# Editing a minibinder against a DUF2195 family protein

The starting design is a 66-residue helical minibinder whose second and third helices lie against the strands and loops of its target, a DUF2195 family protein from the Brucella/Ochrobactrum group. Every structure here is computed, and every verdict on binding is drawn from those models rather than from measurement.

Target sequence: MFRLIYGVVLTASFCGVAGAEDVGGVVFENKLAECVTVTGESAVLKANAITVKTHFRLNRPIGDCGCFSARAIYTSSVTIERVQEMLQQGIIPINKDAVKTLVLASEASLAGNRKINVQLTCARPT

Starting binder: NPSPSIKRRIYIRFLRRLVRYFERQGNRRKARKLESLIEIIEDDPDMDDEHIEELMFSFFQNILRQ

Here is the predicted structure of the unmutated complex.
Amino acid sequence: MFRLIYGVVLTASFCGVAGAEDVGGVVFENKLAECVTVTGESAVLKANAITVKTHFRLNRPIGDCGCFSARAIYTSSVTIERVQEMLQQGIIPINKDAVKTLVLASEASLAGNRKINVQLTCARPT
Amino acid sequence: NPSPSIKRRIYIRFLRRLVRYFERQGNRRKARKLESLIEIIEDDPDMDDEHIEELMFSFFQNILRQ
Repeated sequence: MFRLIYGVVLTASFCGVAGAEDVGGVVFENKLAECVTVTGESAVLKANAITVKTHFRLNRPIGDCGCFSARAIYTSSVTIERVQEMLQQGIIPINKDAVKTLVLASEASLAGNRKINVQLTCARPT
Repeated sequence: NPSPSIKRRIYIRFLRRLVRYFERQGNRRKARKLESLIEIIEDDPDMDDEHIEELMFSFFQNILRQ
């Protein structure tokens, strides 16, 4: 009974929110997953920038995840010739549920058709 | 502090002035980046002032490095 389900679960094993791959694909690396749930919509091209509408659901204060403030940093990157290249970085207050548009690349050509990794971590104390 | 709608209008007006400045200088790349930023803000009427400030700061750092 449960053994048939195990085979299906193994093929769907992926940690992170998998959106539709419309614009080279976006993968979230949520280091604060015990505190905040991050869900991205499909990335879109706005003029020359790549953006993603992102839903943040706060389950616990991010201080419980080791942050010294309610601020987080997102960093978007691509891998080029085995080197991780940063595209965009920004500071996000995560003190309540929110929907925020994140800029992943200020120029779409910087990402090419590559998969964009978005890492979410604690901001430095200020 | 200005109200949220007033700050938003001030930010968009400032960004439009920067677009015109870079166009007059012949710097189409910087002007296009700022046009993209304006479009991102205008397409999201619910974007709060703090989020707009975060986007502006990020774009200015990118522009100043070039």

Helix 2 reaches the target's Lys46, Asn48, Thr51 and Glu107, while helix 3 spans the strands carrying Gln88 to Ile91 and Lys100 to Val103. All edits are in the binder. Each design is compared with the parent, the best design so far.

## D43N/N62Y

Binder Asp43 forms a salt bridge with target Lys46, and binder Asn62 grazes target Ser106. What happens with a neutral amide and an aromatic ring in their places?

Result: The design comes out behind in the prediction, with no reliable pose. The lost charge pair or the added bulk could be responsible.

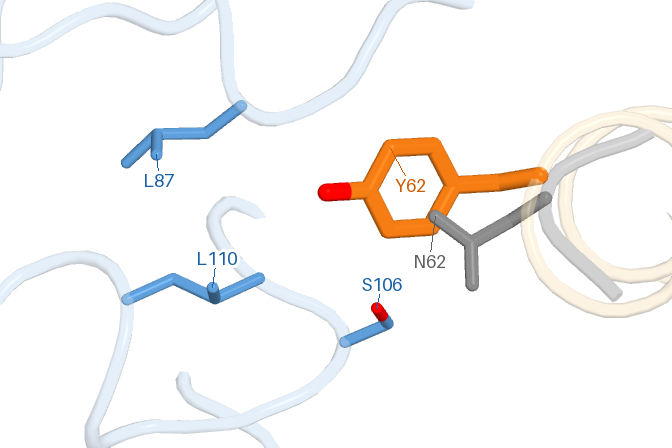
N62Y near target Leu87, Ser106 and Leu110, overlaid on the parent's pose, with the old side chain gray, the new one orange and target residues blue. These views use one predicted model apiece and draw its polar contacts as dashes; some don't hold up in repeat predictions, and the text doesn't count them.

## K33I/E50Y/H51R/F59G

Binder Lys33 and Glu50 pair with target Glu107 and Arg71. Binder His51 rests on target Lys100 and Thr101, hydrogen bonding to the latter's backbone, and binder Phe59 covers target Val103 and Ser106. How does replacing all four fare?

Result: It underperforms in silico and finds no convincing placement. Charge pairs and packing are given up together, so no edit can be singled out.

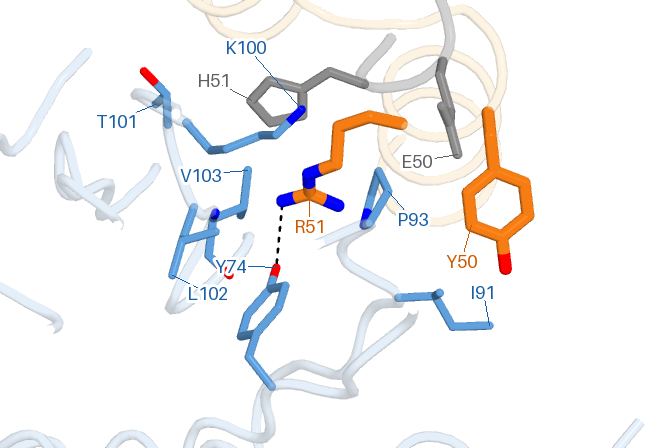
H51R and E50Y with target Ile91, Pro93, Lys100 and Thr101.

## E39W/D43Q

Binder Glu39 lies against target Lys46, the salt-bridge partner of binder Asp43. Can tryptophan and glutamine stand in?

Result: The pair is predicted to impair binding, and the pose becomes uncertain. Both designs that neutralize Asp43 fall behind, suggesting that Lys46 favors an acid, though neither isolates that change.

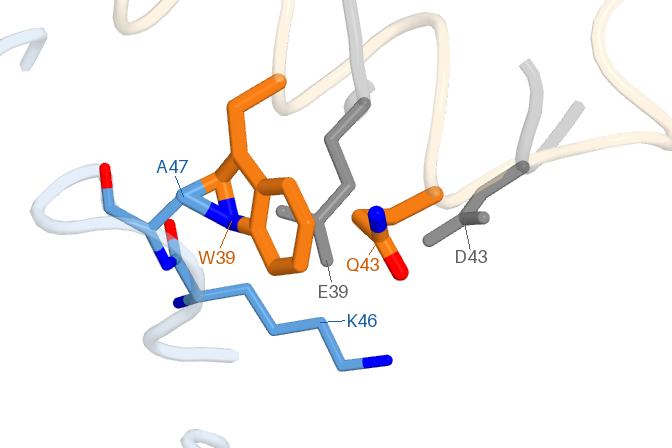
E39W and D43Q beside target Lys46 and Ala47.

## K33R/I40W/H51T/S58Q

Binder Lys33 pairs with target Glu107, and binder Ile40 nestles against target Lys46 and Thr51. The binder's His51 and Ser58 hydrogen bond to the target backbone at Thr101 and Gln89. What does this combination do?

Result: It comes out behind in the prediction, without a dependable pose. Tryptophan may crowd the isoleucine's site, but the other edits could matter as much.

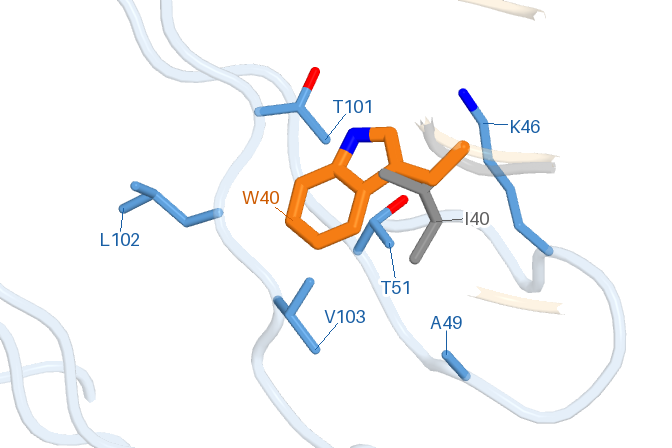
I40W, overlaid on the parent's pose, near target Lys46, Thr51 and Val103.

## D48Q/L55R

Binder Asp48, in a loop, brushes target Lys100, while binder Leu55 sits on target Val103. How do glutamine and arginine compare?

Result: The design underperforms in silico and cannot be placed with confidence. A charged group against hydrophobic valine is a plausible cause.

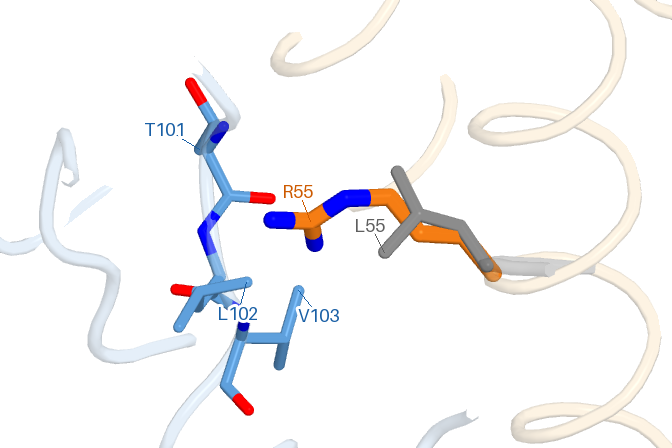
L55R, overlaid on the parent's pose, beside target Thr101, Leu102 and Val103.

## K33Q/H51D

Binder Lys33 is salt-bridged to target Glu107, and binder His51 holds the backbone of target Thr101. What follows from changing the charge at both?

Result: Predicted binding is about level, and the parent stays. Gln33 hydrogen bonds to target Ser106 while still touching Glu107, and Asp51 pairs with target Lys100. The new interactions may offset those lost.

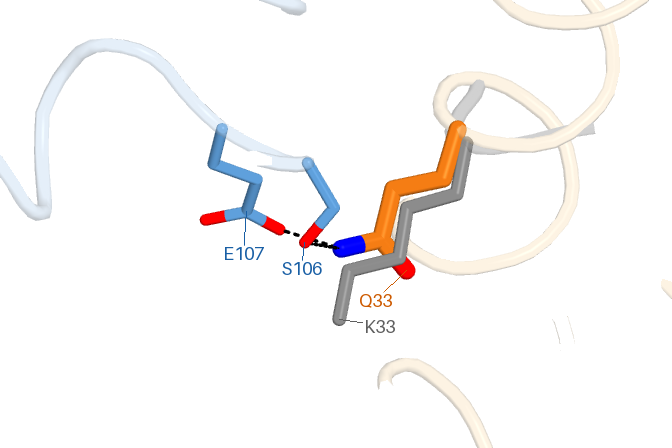
K33Q with target Ser106 and Glu107.

## P4L

Binder Pro4, in the opening loop, makes no lasting target contact. Does leucine make a difference?

Result: The prediction hardly moves, and the edit is dropped. Leu4 also stays clear of the target, which probably explains the tie.

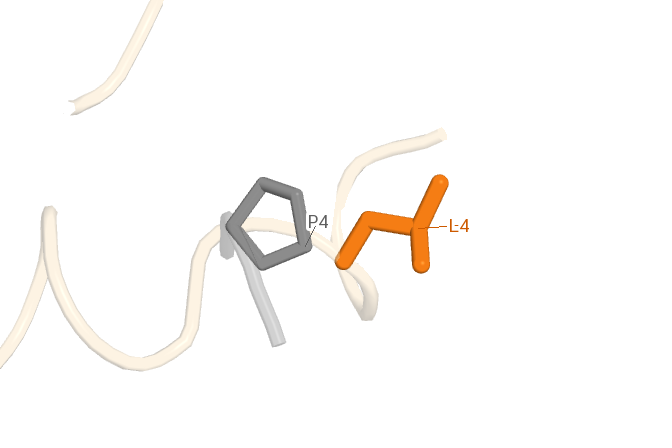
P4L, with the old binder overlaid on the new pose and no target residue near enough to draw.

## S58N

Binder Ser58 hydrogen bonds to target Gln88 and the backbone of target Gln89. What does a longer polar side chain do here?

Result: It comes out far ahead in the prediction and becomes the parent. Asn58 lies against target Gly90 and Ile91 and hydrogen bonds to the Ile91 backbone. Binder Asn62 now meets target Gln88 and bonds to the Gln89 backbone, while binder Phe59 loses its packing. Amides can both donate and accept hydrogen bonds, so these asparagines likely suit the strand's exposed backbone.

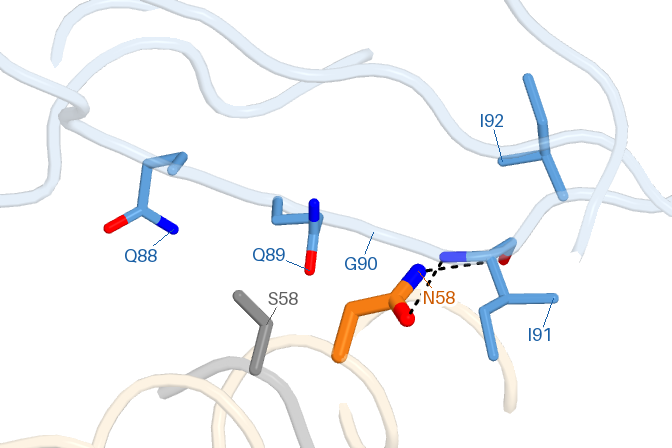
S58N along target Gln88 to Ile92.

## Q66S

The binder's last residue, Gln66, skims target Ser106. Does shortening it matter?

Result: The design ties in silico and is not kept. Ser66 has no steady contact, but there was apparently little to lose.

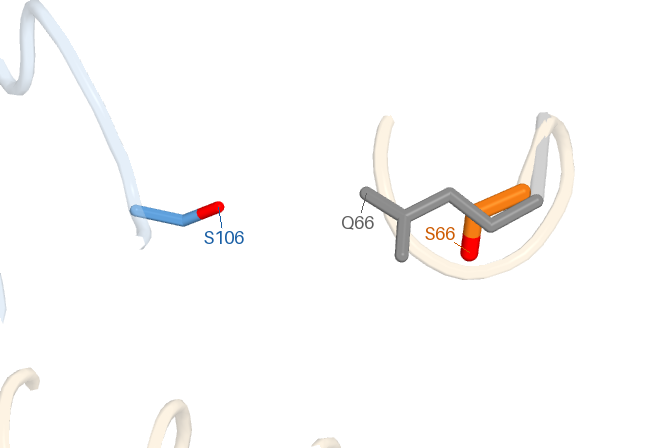
Q66S near target Ser106.

## E54Y

In this parent, binder Glu54 rests on target Pro93 and forms a salt bridge with target Lys100. How does tyrosine fare?

Result: This edit is predicted to impair binding severely. Tyr54 lies on target Ile91 and Pro93, but the salt bridge is gone. Ring packing seems a poor exchange for that charge pair.

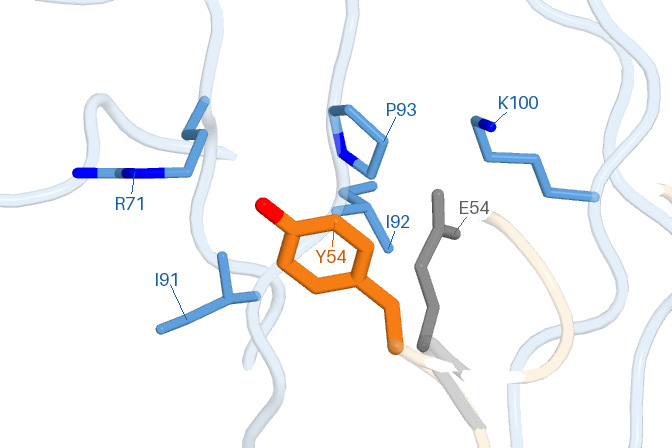
E54Y among target Ile91, Pro93 and Lys100.

## L18V/E39Q

Binder Leu18, in helix 1, stays off the target. Binder Glu39 touches target Lys46 and Ala47, hydrogen bonding to the latter's backbone. What do these conservative swaps bring?

Result: The design outperforms the parent in silico, and both edits carry forward. Val18 makes no steady contact and Gln39 only grazes Ala47, so the contacts do not explain the gain.

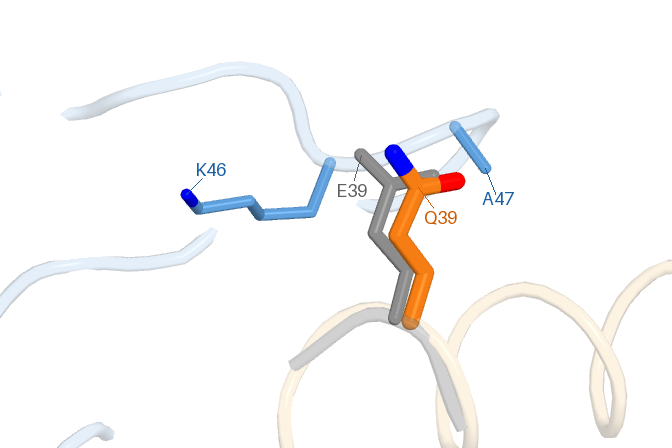
E39Q beside target Lys46 and Ala47.

## K33Q/D44E/H51D/N58S

Binder Lys33 pairs with target Glu107, and binder Asp44 brushes target Lys53. The binder's His51 and Asn58 bond to the target backbone at Thr101 and Ile91. What happens when all four change?

Result: The design comes out far behind in the prediction. Gln33 bonds to target Ser106, Glu44 engages target Lys46 and Thr101, and Asp51 pairs with target Lys100. Both backbone bonds disappear, however, and Ser58 only skims its strand. Undoing S58N is the likeliest cost, given its large effect alone.

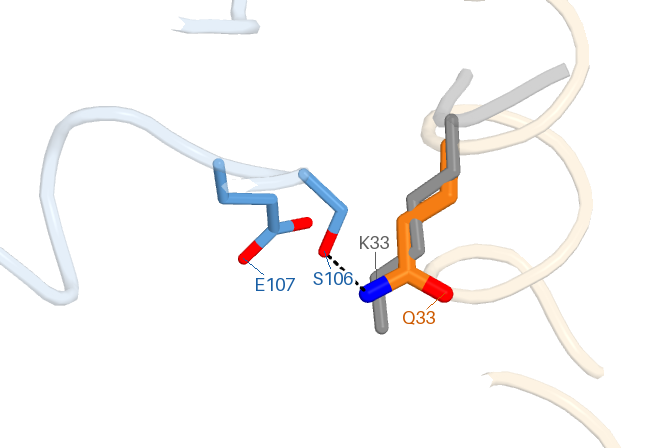
K33Q with target Ser106 and Glu107.

## E50R/E54Q

Binder Glu50 now just grazes target Lys96, while binder Glu54 pairs with target Lys100. What if both acids go?

Result: The prediction is essentially even, so the parent stands. The binder adopts a different pose, with Arg50 on target Ile91 and Gln54 on target Gln89. The tie therefore says little about whether the original pose can spare Glu54.

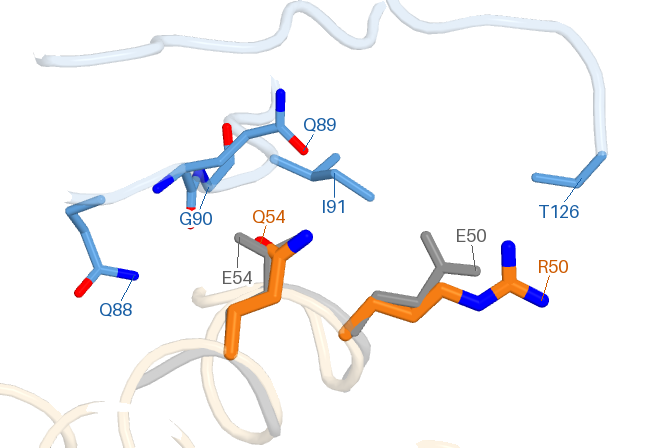
E54Q and E50R near target Gln89 and Ile91, with the old binder overlaid on the new pose.

## R28H/K33Q/D44E/I63L

The binder's Arg28 and Ile63 have no steady target contact. Binder Lys33 touches target Ser106 and pairs with target Glu107, and binder Asp44 brushes target Lys53. How does this set fare?

Result: It is predicted to improve binding and becomes the parent. Gln33 hydrogen bonds to Ser106, the longer Glu44 reaches and bonds to target Thr101, and binder Phe59 regains target Val103. His28 and Leu63 remain off the target. The new hydrogen bonds may help, but no edit is isolated, and both K33Q and D44E also appeared in a design that fell behind.

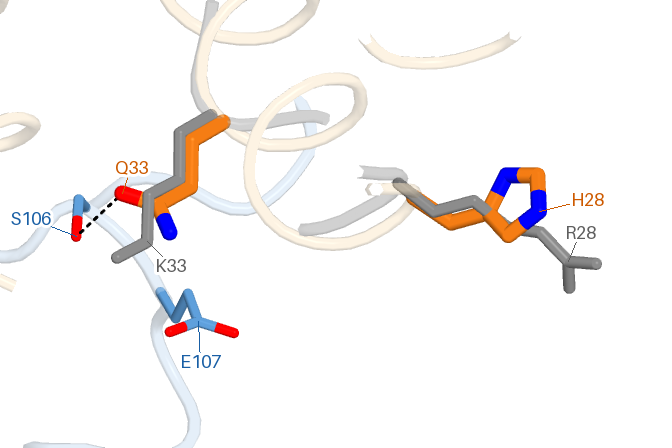
K33Q and R28H, with target Ser106 and Glu107.

## H51I/E54W

Binder His51 bonds to the backbone of target Thr101, and binder Glu54 pairs with target Lys100. Can hydrophobic side chains serve instead?

Result: The design underperforms in silico. Ile51 only brushes target Val99 and Lys100, while Trp54 spreads over target Arg71, Ile91 and Pro93. As with tyrosine at position 54, packing apparently fails to repay the lost polar contacts.

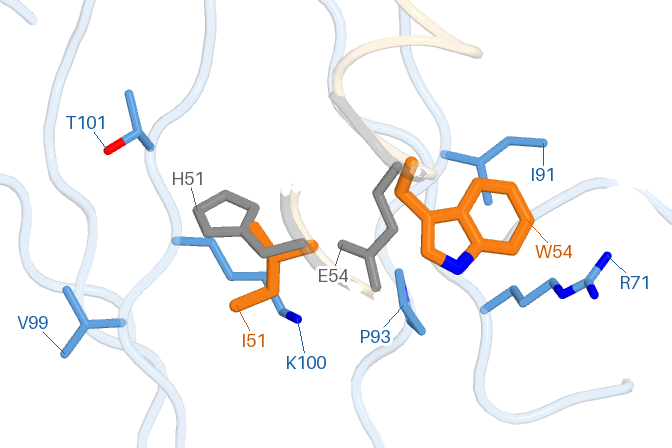
E54W and H51I among target Arg71, Ile91, Pro93 and Lys100.

## R29E/H51W/R65M/Q66E

Binder Arg29 pairs with target Glu107, and binder His51 rests on target Lys100 and Thr101. The binder's Arg65 and Gln66 skim target Met86 and Ser106. What do these replacements do?

Result: Together they are predicted to impair binding. Trp51 keeps the Thr101 backbone bond and adds packing on target Ile92, Pro93 and Leu102, while Met65 and Glu66 remain marginal. Glu29 cannot pair with the like-charged Glu107, binder Gln33 loses its Ser106 bond, and binder Glu54 loses its Lys100 bridge. These losses probably outweigh the broader packing.

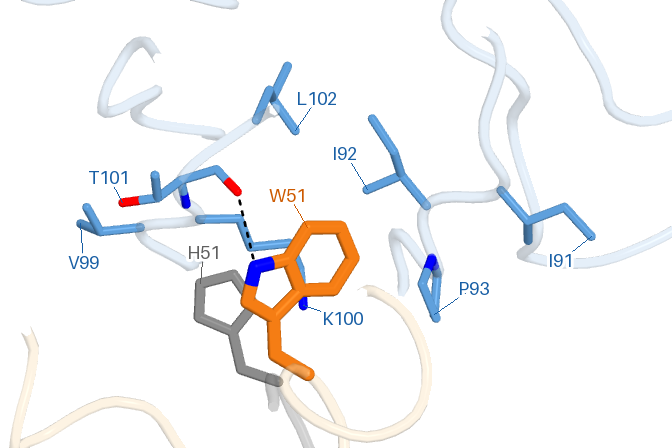
H51W among target Ile92, Pro93, Lys100, Thr101 and Leu102.

## The best design

The best design carries S58N, L18V/E39Q and R28H/K33Q/D44E/I63L. It comes out far ahead of the start in the prediction, with a confidently modelled interface.

Final binder: NPSPSIKRRIYIRFLRRVVRYFERQGNHRKARQLESLIQIIEDEPDMDDEHIEELMFNFFQNLLRQ

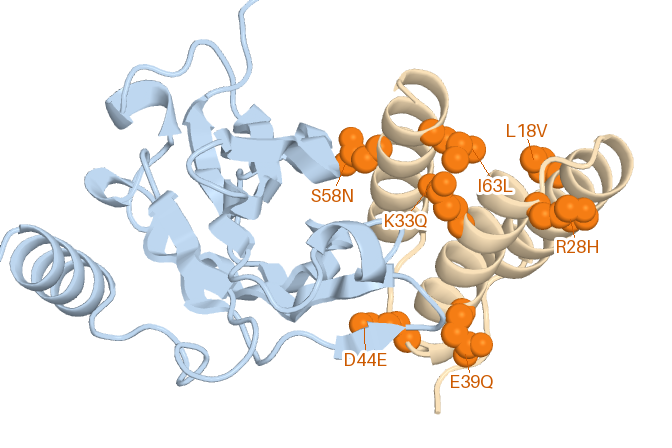
The final complex, with the target pale blue, the binder pale orange and side chains that differ from the start as orange spheres.

## What does this target want from a binder?

The predictions favor polar side chains that reach the target's exposed backbone. Asparagine at binder position 58, bonding to target Ile91, has the clearest support. The binder's Asn62, His51 and Ser36 do similar work at target Gln89, Thr101 and Asn48.

They also favor complementary charges: acids at binder positions 43 and 54 for target Lys46 and Lys100, and arginine at 29 for target Glu107. Binder Gln33 and Glu44 add hydrogen bonds to target Ser106 and Thr101. Hydrophobic side chains appear to suit binder position 40, against target Lys46 and Thr51, and positions 55 and 59, near target Val103.

The predictions argue against returning to serine at binder position 58 or placing an aromatic ring at 54. More tentatively, since these edits came in groups, they discourage neutralizing Asp43, reversing the charge at 29, and putting tryptophan at 40 or arginine at 55.